# Fitting a helical minibinder to an AraC-type domain

The starting design is a 92-residue minibinder with three helices. Helix 2 lies along a largely hydrophobic surface of the target, flanked by helices 1 and 3. The target is an AraC-type arabinose-binding/dimerisation domain-containing protein from Enterocloster clostridioformis.

Target: MSSYIFETVEFEKKYPVNAFVASIQSSSFHWHYEYELLAVLKGSITVRVSSRVLVLKKNDIILINSKSVHEIQCEQGDNLCIVLQLDPALFKNEKGETIFYRFYLNSVADELPVRGGYLHFVRRAARIVLGSLKKSS

Starting design: DEVVKKLEKNIKKAKKLIKKQKKKLKKEKEKGDEKAVEKTSQIIDKLELLLLILKFMRLVQKVYLRRERRKQGGGSEDDEEEEKKDLEEFLQ

The two are predicted to dock like this:
């Protein structure tokens, strides 16, 4: 079974982060509690979220907020992406209750003038994730 | 801003945990405990990735907040310089 939830990393509960590199081909609309960042290393993907259709190409990145219904399609089935998942429990109010903040992070639409930051992020994240895979081989 | 404050709190916490794990890694290397070294190294990679994500989210959130302020007619030349400084901090 090759679903998006198959590798929940069990760190200390303080920092639950799941990260992997995959060729994405899922086409079903779904939602989950984890925040999800998708960064494209090769090819392209189409993301449908919040009534928008976004085509992400190499070095593009989007944050899909917690509980947001989304669908991902690969146009030709030939892509490579970094998938990063964050536990919303990272963000708690003073009473210890999880607050599902909505972040804006999208290299394609409504974008901010910090494009050098997006490229830097993708390069650094890829280095960390791909370096980690070499260690476990 | 409350979101930026929460991101900064988590950034500080992540930095402390990375420091703690790096000290643990050094001791494990001195003992020659290869299994522990690999496990601790993977934890450090995850924490470094978390730190990178939190710092990036902070950068984007700060820019977003300045943009919302501009919509209220308070646009300022200083906002562009501040965005450049924030970007430089993120880049190092």
């Amino acid at each position: 079974m090759s679903s998006y939830i198959f590798e929940t990393v069990e760190f200390e509960k303080k920092y639950p982060v799941n990260a992997f590199v995959a060729s994405i081909q899922s086409s079903s609309f779904h939602w989950h509690y984890e925040y999800e960042l998708l960064a494209v290393l090769k090819g392209s993907i189409t993301v449908r979220v919040s009534s928008r259709v976004l085509v992400l190409k190499k070095n593009d990145i989007i944050l899909i907020n917690s509980k947001s219904v989304h669908e991902i399609q690969c146009e030709q089935g030939d892509n490579l992406c970094i998938v990063l998942q964050l536990d919303p429990a990272l963000f708690k109010n003073e009473k210890g209750e999880t607050i599902f903040y909505r972040f804006y992070l999208n290299s394609v639409a409504d974008e901010l003038p910090v494009r050098g930051g997006y490229l830097h992020f993708v390069r650094r994240a890829a280095r960390i994730v791909l370096g980690s895979l070499k260690k476990s081989s | 801003d409350e979101v930026v404050k929460k991101l900064e709190k988590n950034i500080k916490k992540a930095k402390k945990l990375i420091k703690k794990q790096k000290k643990k890694l050094k001791k494990e290397k001195e003992k020659g405990d290869e299994k522990a070294v690999e496990k601790t190294s993977q934890i450090i990679d995850k924490l470094e990735l978390l730190l990178l994500i939190l710092k990036f989210m902070r950068l984007v959130q700060k820019v977003y907040l300045r943009r919302e302020r501009r919509k209220q007619g308070g646009g300022s030349e200083d906002d562009e310089e501040e965005e450049k400084k924030d970007l430089e901090e993120f880049l190092q």

All structures and outcomes here are computed, and none has been confirmed by experiment. Each mutant is compared with the working design, the best so far. Residues are the binder's unless marked as the target's.

## Contacts across the helices

Does K46Q/L59W/E83F improve binding? L59 rests on target V114, while K46 and E83 only graze the target. No, predicted binding is on a par, so the starting design stays. Q46 hydrogen-bonds to target S2 and Y15, W59 adds target G117 and Y118, and F83 covers target P113 and V114. Contacts lost elsewhere may offset these gains.

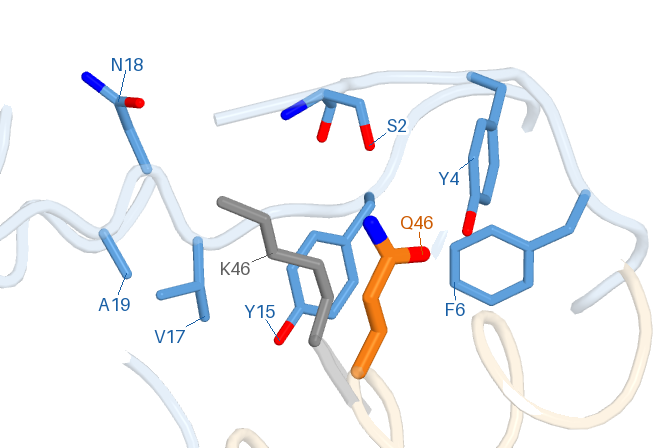
K46Q near target S2 and Y15, with the old side chain gray, the new one orange and target residues blue. These views use one predicted model apiece and draw its polar contacts as dashes; the text goes by what most predictions agree on, which may be fewer bonds.

What does E2D/V3A/Q42D do to affinity? E2 hydrogen-bonds to target Y101, V3 touches target Y101 and F103, and Q42 brushes target S136. It sharply lowers predicted affinity. None of the replacements holds a contact, and the pose shifts. Shortening these side chains may unseat helix 1.

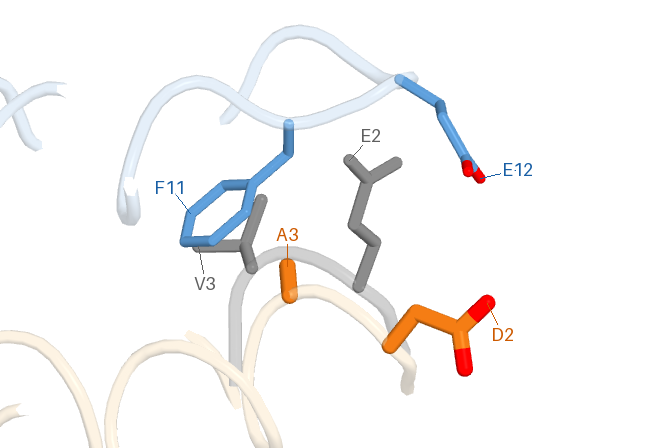
V3A and E2D near target F11 and E12, with the old binder laid onto the new pose.

Would K6R/L7I/F90L give a better binder? K6 hydrogen-bonds to the backbone of target K92, L7 meets target F91 and F103, and F90 covers target G117, H120 and F121. No, a far worse one is predicted. R6 loses the hydrogen bond, I7 keeps only target F103, and L90 only target H120. Both flanking helices probably loosen.

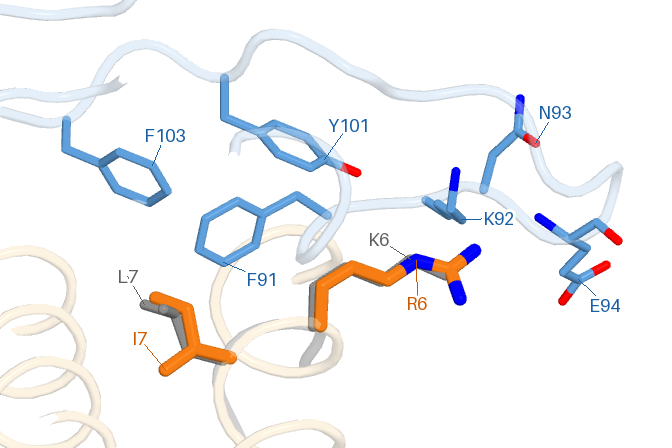
K6R and L7I beside target F91, K92, Y101 and F103.

## The hydrophobic face of helix 2

Is Q42L/M57F/Q61H a neutral change? M57 sits against target F103, which Q61 only skims, and Q42 grazes target S136. No, it is predicted to be beneficial and becomes the working design. F57 reaches target L63, L86, F103 and L105, H61 settles on target F103, and L42 meets target S132 and K135. The phenyl ring plausibly fills a hydrophobic hollow, though no edit can be credited alone.

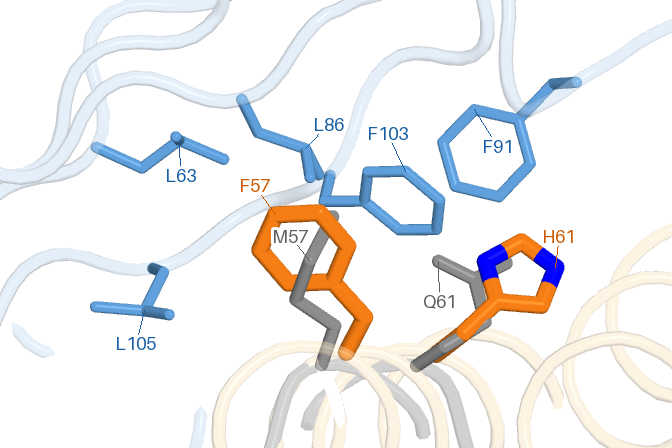
M57F and Q61H with target L63, L86, F103 and L105.

Is N10Q/F56L/Y64Q predicted to bind more strongly? N10 touches target L90, F56 spans target L105, G117, Y118 and F121, and Y64 meets target Y104 and L112. No, it appears comparable and is set aside. Q10 hydrogen-bonds to the backbone of target L90, and Q64 keeps target Y104. L56 retains most of the ring's neighbours, suggesting that another hydrophobe can serve here.

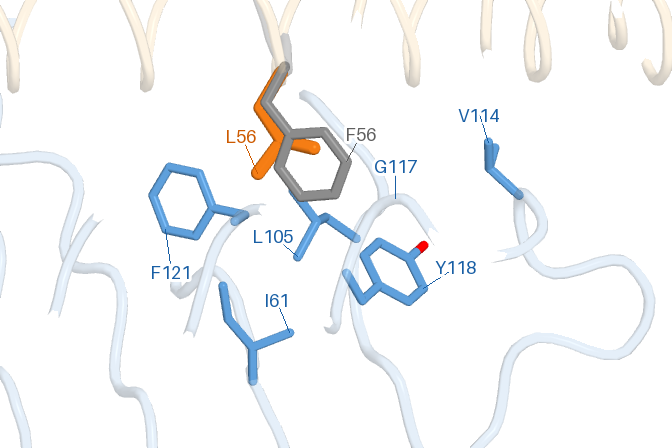
F56L among target L105, Y118 and F121.

Does L59W alone improve binding? L59 contacts just target V114. Yes, predicted binding improves, and the edit joins the working design. The broad indole extends over target G117 and Y118, probably using the room that glycine leaves. The first mutant included this edit without benefit, so its companions or the earlier background may have masked it.

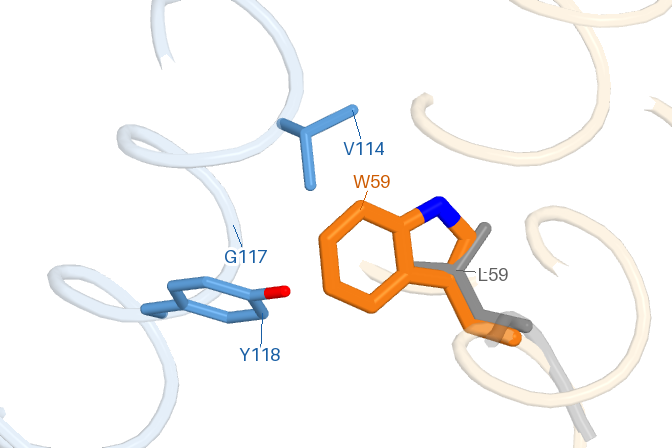
L59W against target V114, G117 and Y118.

What does F56Y do to affinity? F56 now nestles among target I61, L105, Y118 and F121. It lowers predicted affinity. Y56 trades target L105 for target L37, and its hydroxyl probably pays a price for leaving water without finding a hydrogen-bond partner.

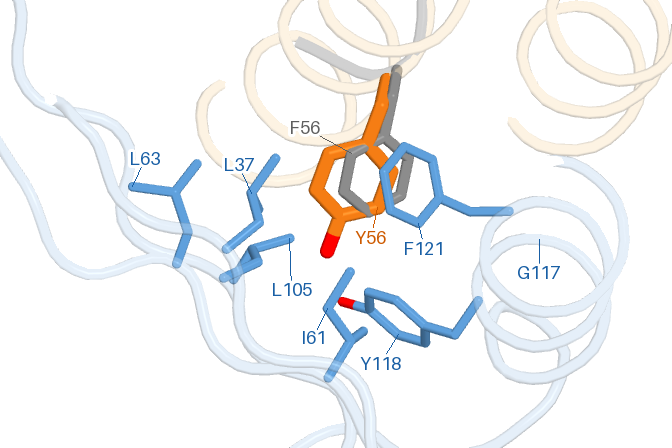
F56Y among target L37, I61, Y118 and F121.

## The rim and centre of the site

Would E38L/K46Q/R67K give a better binder? E38 and K46 make only glancing contacts, while R67 forms a salt bridge with target D110. No, an equivalent one is predicted, and it is not kept. L38 touches target K135 and Q46 target F11, apparently adding little. K67 preserves the positive charge and the bridge.

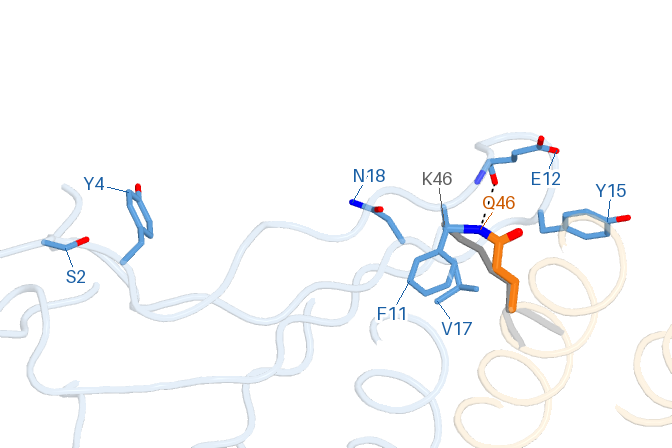
K46Q near target F11, Y15 and V17.

Is L54Y neutral? L54 leans on target F91. No, it is predicted to be detrimental. Y54 moves to target L90, while K6 loses target Y101 and L7 loses target F103. The larger ring may nudge helix 1 out of place.

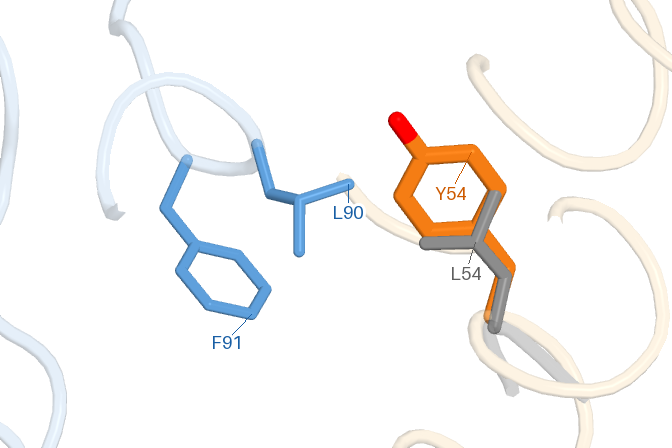
L54Y beside target L90 and F91.

Is L42I/L50F/L52D predicted to bind more strongly? L42 touches target S136, L50 target P16, and L52 target F121, R124 and A125. No, it appears to bind far more weakly. I42 loses contact, although F50 gains neighbours. D52 forms a salt bridge with target R124 but gives up target F121 and A125, probably a poor exchange on such a nonpolar patch.

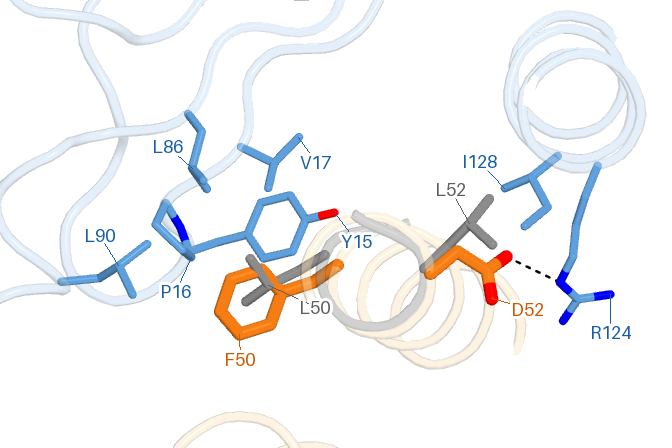
L50F and L52D with target P16, V17, L86, L90 and R124.

Does L49K improve binding? L49 sits among target V17, L84, A125 and I128. No, predicted binding declines steeply. K49 touches only target A19 and I128, and both S41 and D45 lose their bonds to target K135. A charge in this greasy pocket likely disturbs the neighbouring polar contacts too.

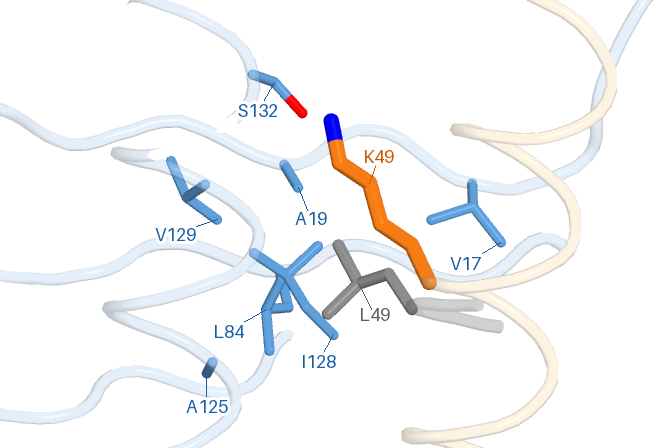
L49K among target V17, A19, L84 and I128.

## The ends of helix 2

What does E38L alone do to affinity? E38 skims target K135 and S136. It leaves predicted affinity about unchanged and is not adopted. L38 rests against target K135, probably too near the edge to bury much surface.

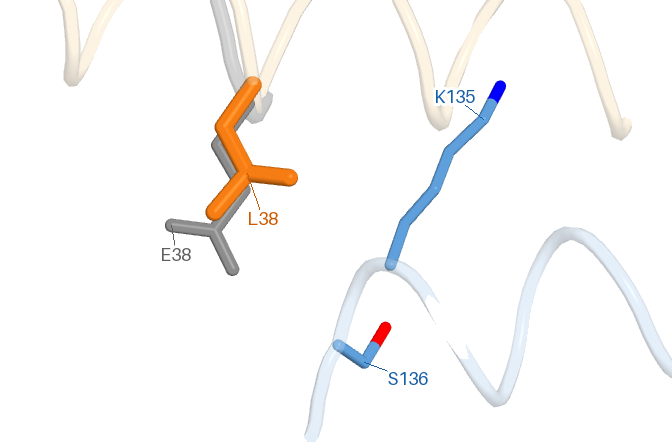
E38L beside target K135 and S136.

Would K71A give a better binder? K71 has no lasting contact with the target. No, an equivalent one is predicted, so lysine stays. A71 makes no contact either, as fits a position outside the interface.

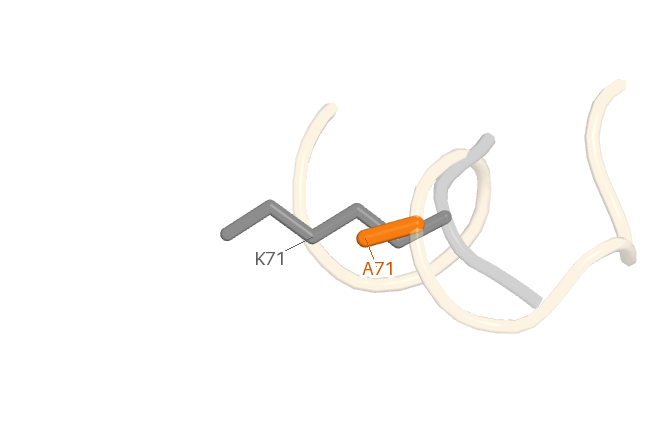
K71A, with no target residue close enough to be drawn.

## The flanking helices and their surroundings

Is E2Q/L87K/L91V neutral? E2 now only brushes target Y101, while L87 rests on target P113 and L91 on target H120. No, it is predicted to be strongly detrimental. Q2 remains marginal and V91 keeps target H120, but K87 moves to target G116. Losing leucine's nonpolar contact with the proline may loosen helix 3.

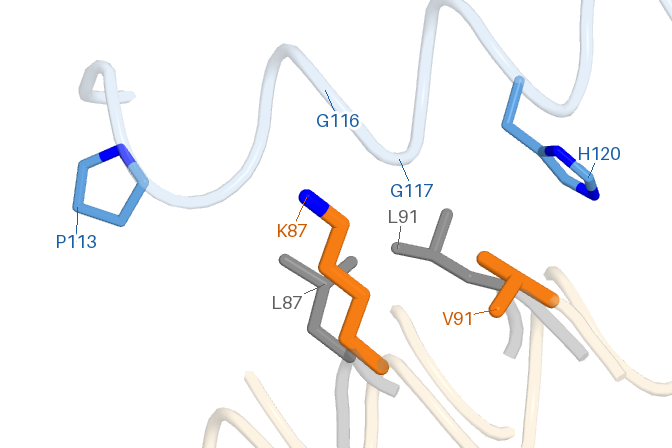
L87K and L91V near target P113, G116 and H120.

Is L54Y/R67V/L87V predicted to bind more strongly? L54 meets target F91, R67 pairs with target D110, and L87 touches target P113. No, it appears to bind far more weakly. Y54 again moves to target L90, and neither valine holds a contact. The drop exceeds that of L54Y alone, suggesting that the salt bridge, the proline contact or both matter.

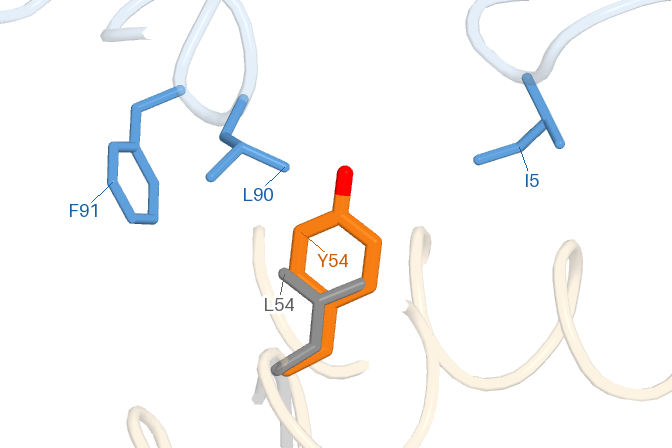
L54Y near target I5, L90 and F91.

Does N10A improve binding? N10 lies against target L90. No, predicted binding is on a par, and asparagine stays. A10 loses that contact and L54 slips off target F91, so both seem dispensable here. That hints that L54Y suffers from what tyrosine adds.

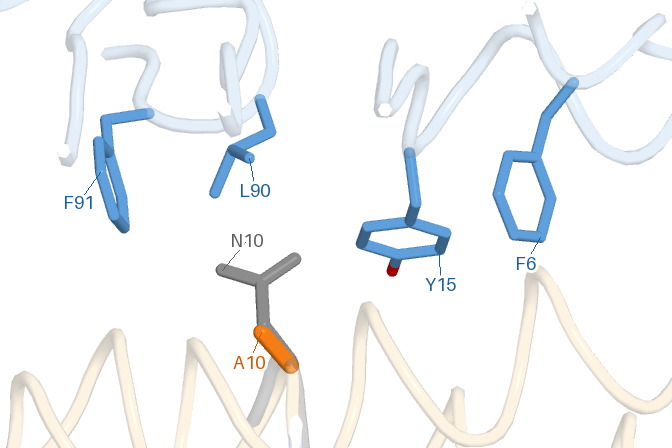
N10A near target Y15, L90 and F91.

What does E38D do to affinity? E38 has only its faint contact with target K135 and S136. It leaves predicted affinity about the same and is not kept. The shorter D38 holds no contact. With glutamate, leucine and aspartate all comparable, this position probably contributes little.

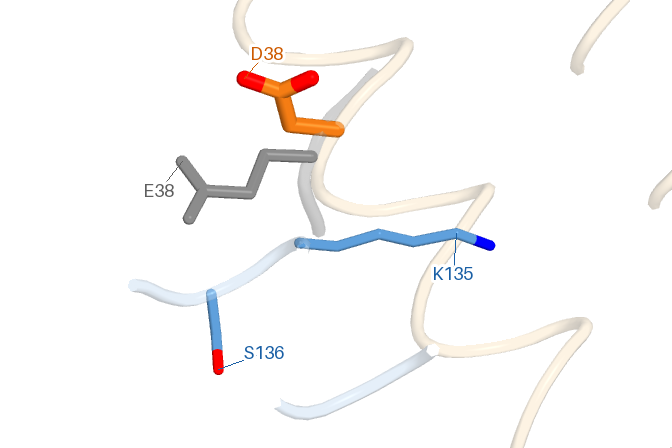
E38D beside target K135 and S136.

Would N10D/F56Y/F57S give a better binder? N10 touches target L90, F56 lies among target I61, L105, Y118 and F121, and F57 meets target Y35, L63, L86 and F103. No, a far worse one is predicted. The pose shifts, D10 hydrogen-bonds to target Y101, and S57 keeps only target F103. Emptying that hollow probably compounds the cost of Y56.

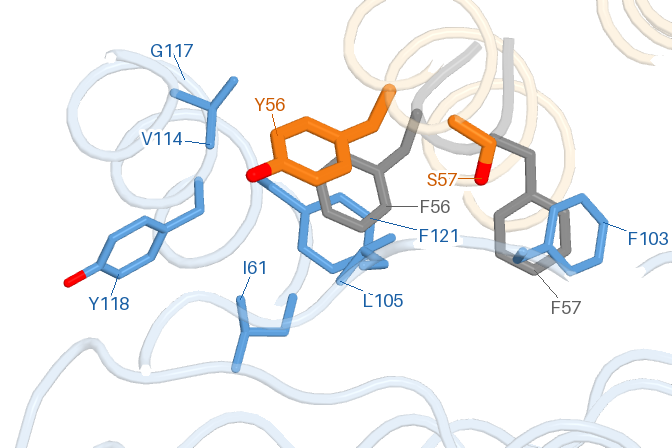
F56Y and F57S with target F103, L105, Y118 and F121.

## What this target wants

The best design carries Q42L/M57F/L59W/Q61H. It is predicted to bind far better than the start, with a confidently modelled interface.

Final design: DEVVKKLEKNIKKAKKLIKKQKKKLKKEKEKGDEKAVEKTSLIIDKLELLLLILKFFRWVHKVYLRRERRKQGGGSEDDEEEEKKDLEEFLQ

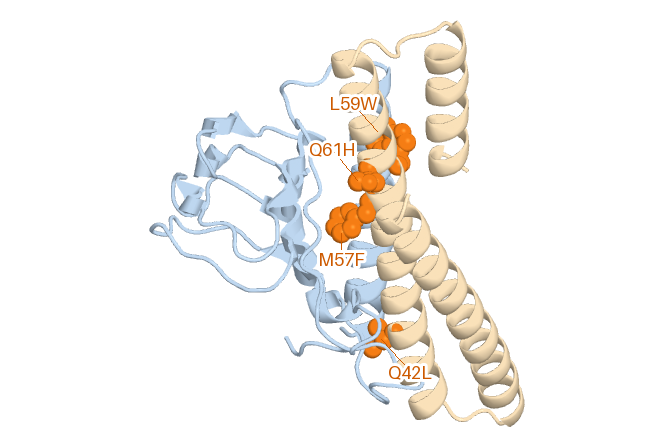
The final complex, with the target pale blue, the binder pale orange and side chains that differ from the start as orange spheres.

The predictions favor a hydrophobic face on helix 2: leucine at 49, 52 and 54, phenylalanine or possibly leucine at 56, and tryptophan at 59 over target G117. They also favor F57, though its benefit is only seen together with L42 and H61.

Around that face, mutants with several edits suggest keeping V3, K6 and L7 against the target's loops, L87 and F90 on helix 3, and a positive charge at 67 for target D110. Positions 38 and 71 look tolerant, and position 10 accepts alanine.

The predictions argue against a charge at 49, probably also at 52, and against tyrosine at 54 or 56. Extra contacts at the rim bring little predicted gain compared with filling the nonpolar surface beside helix 2.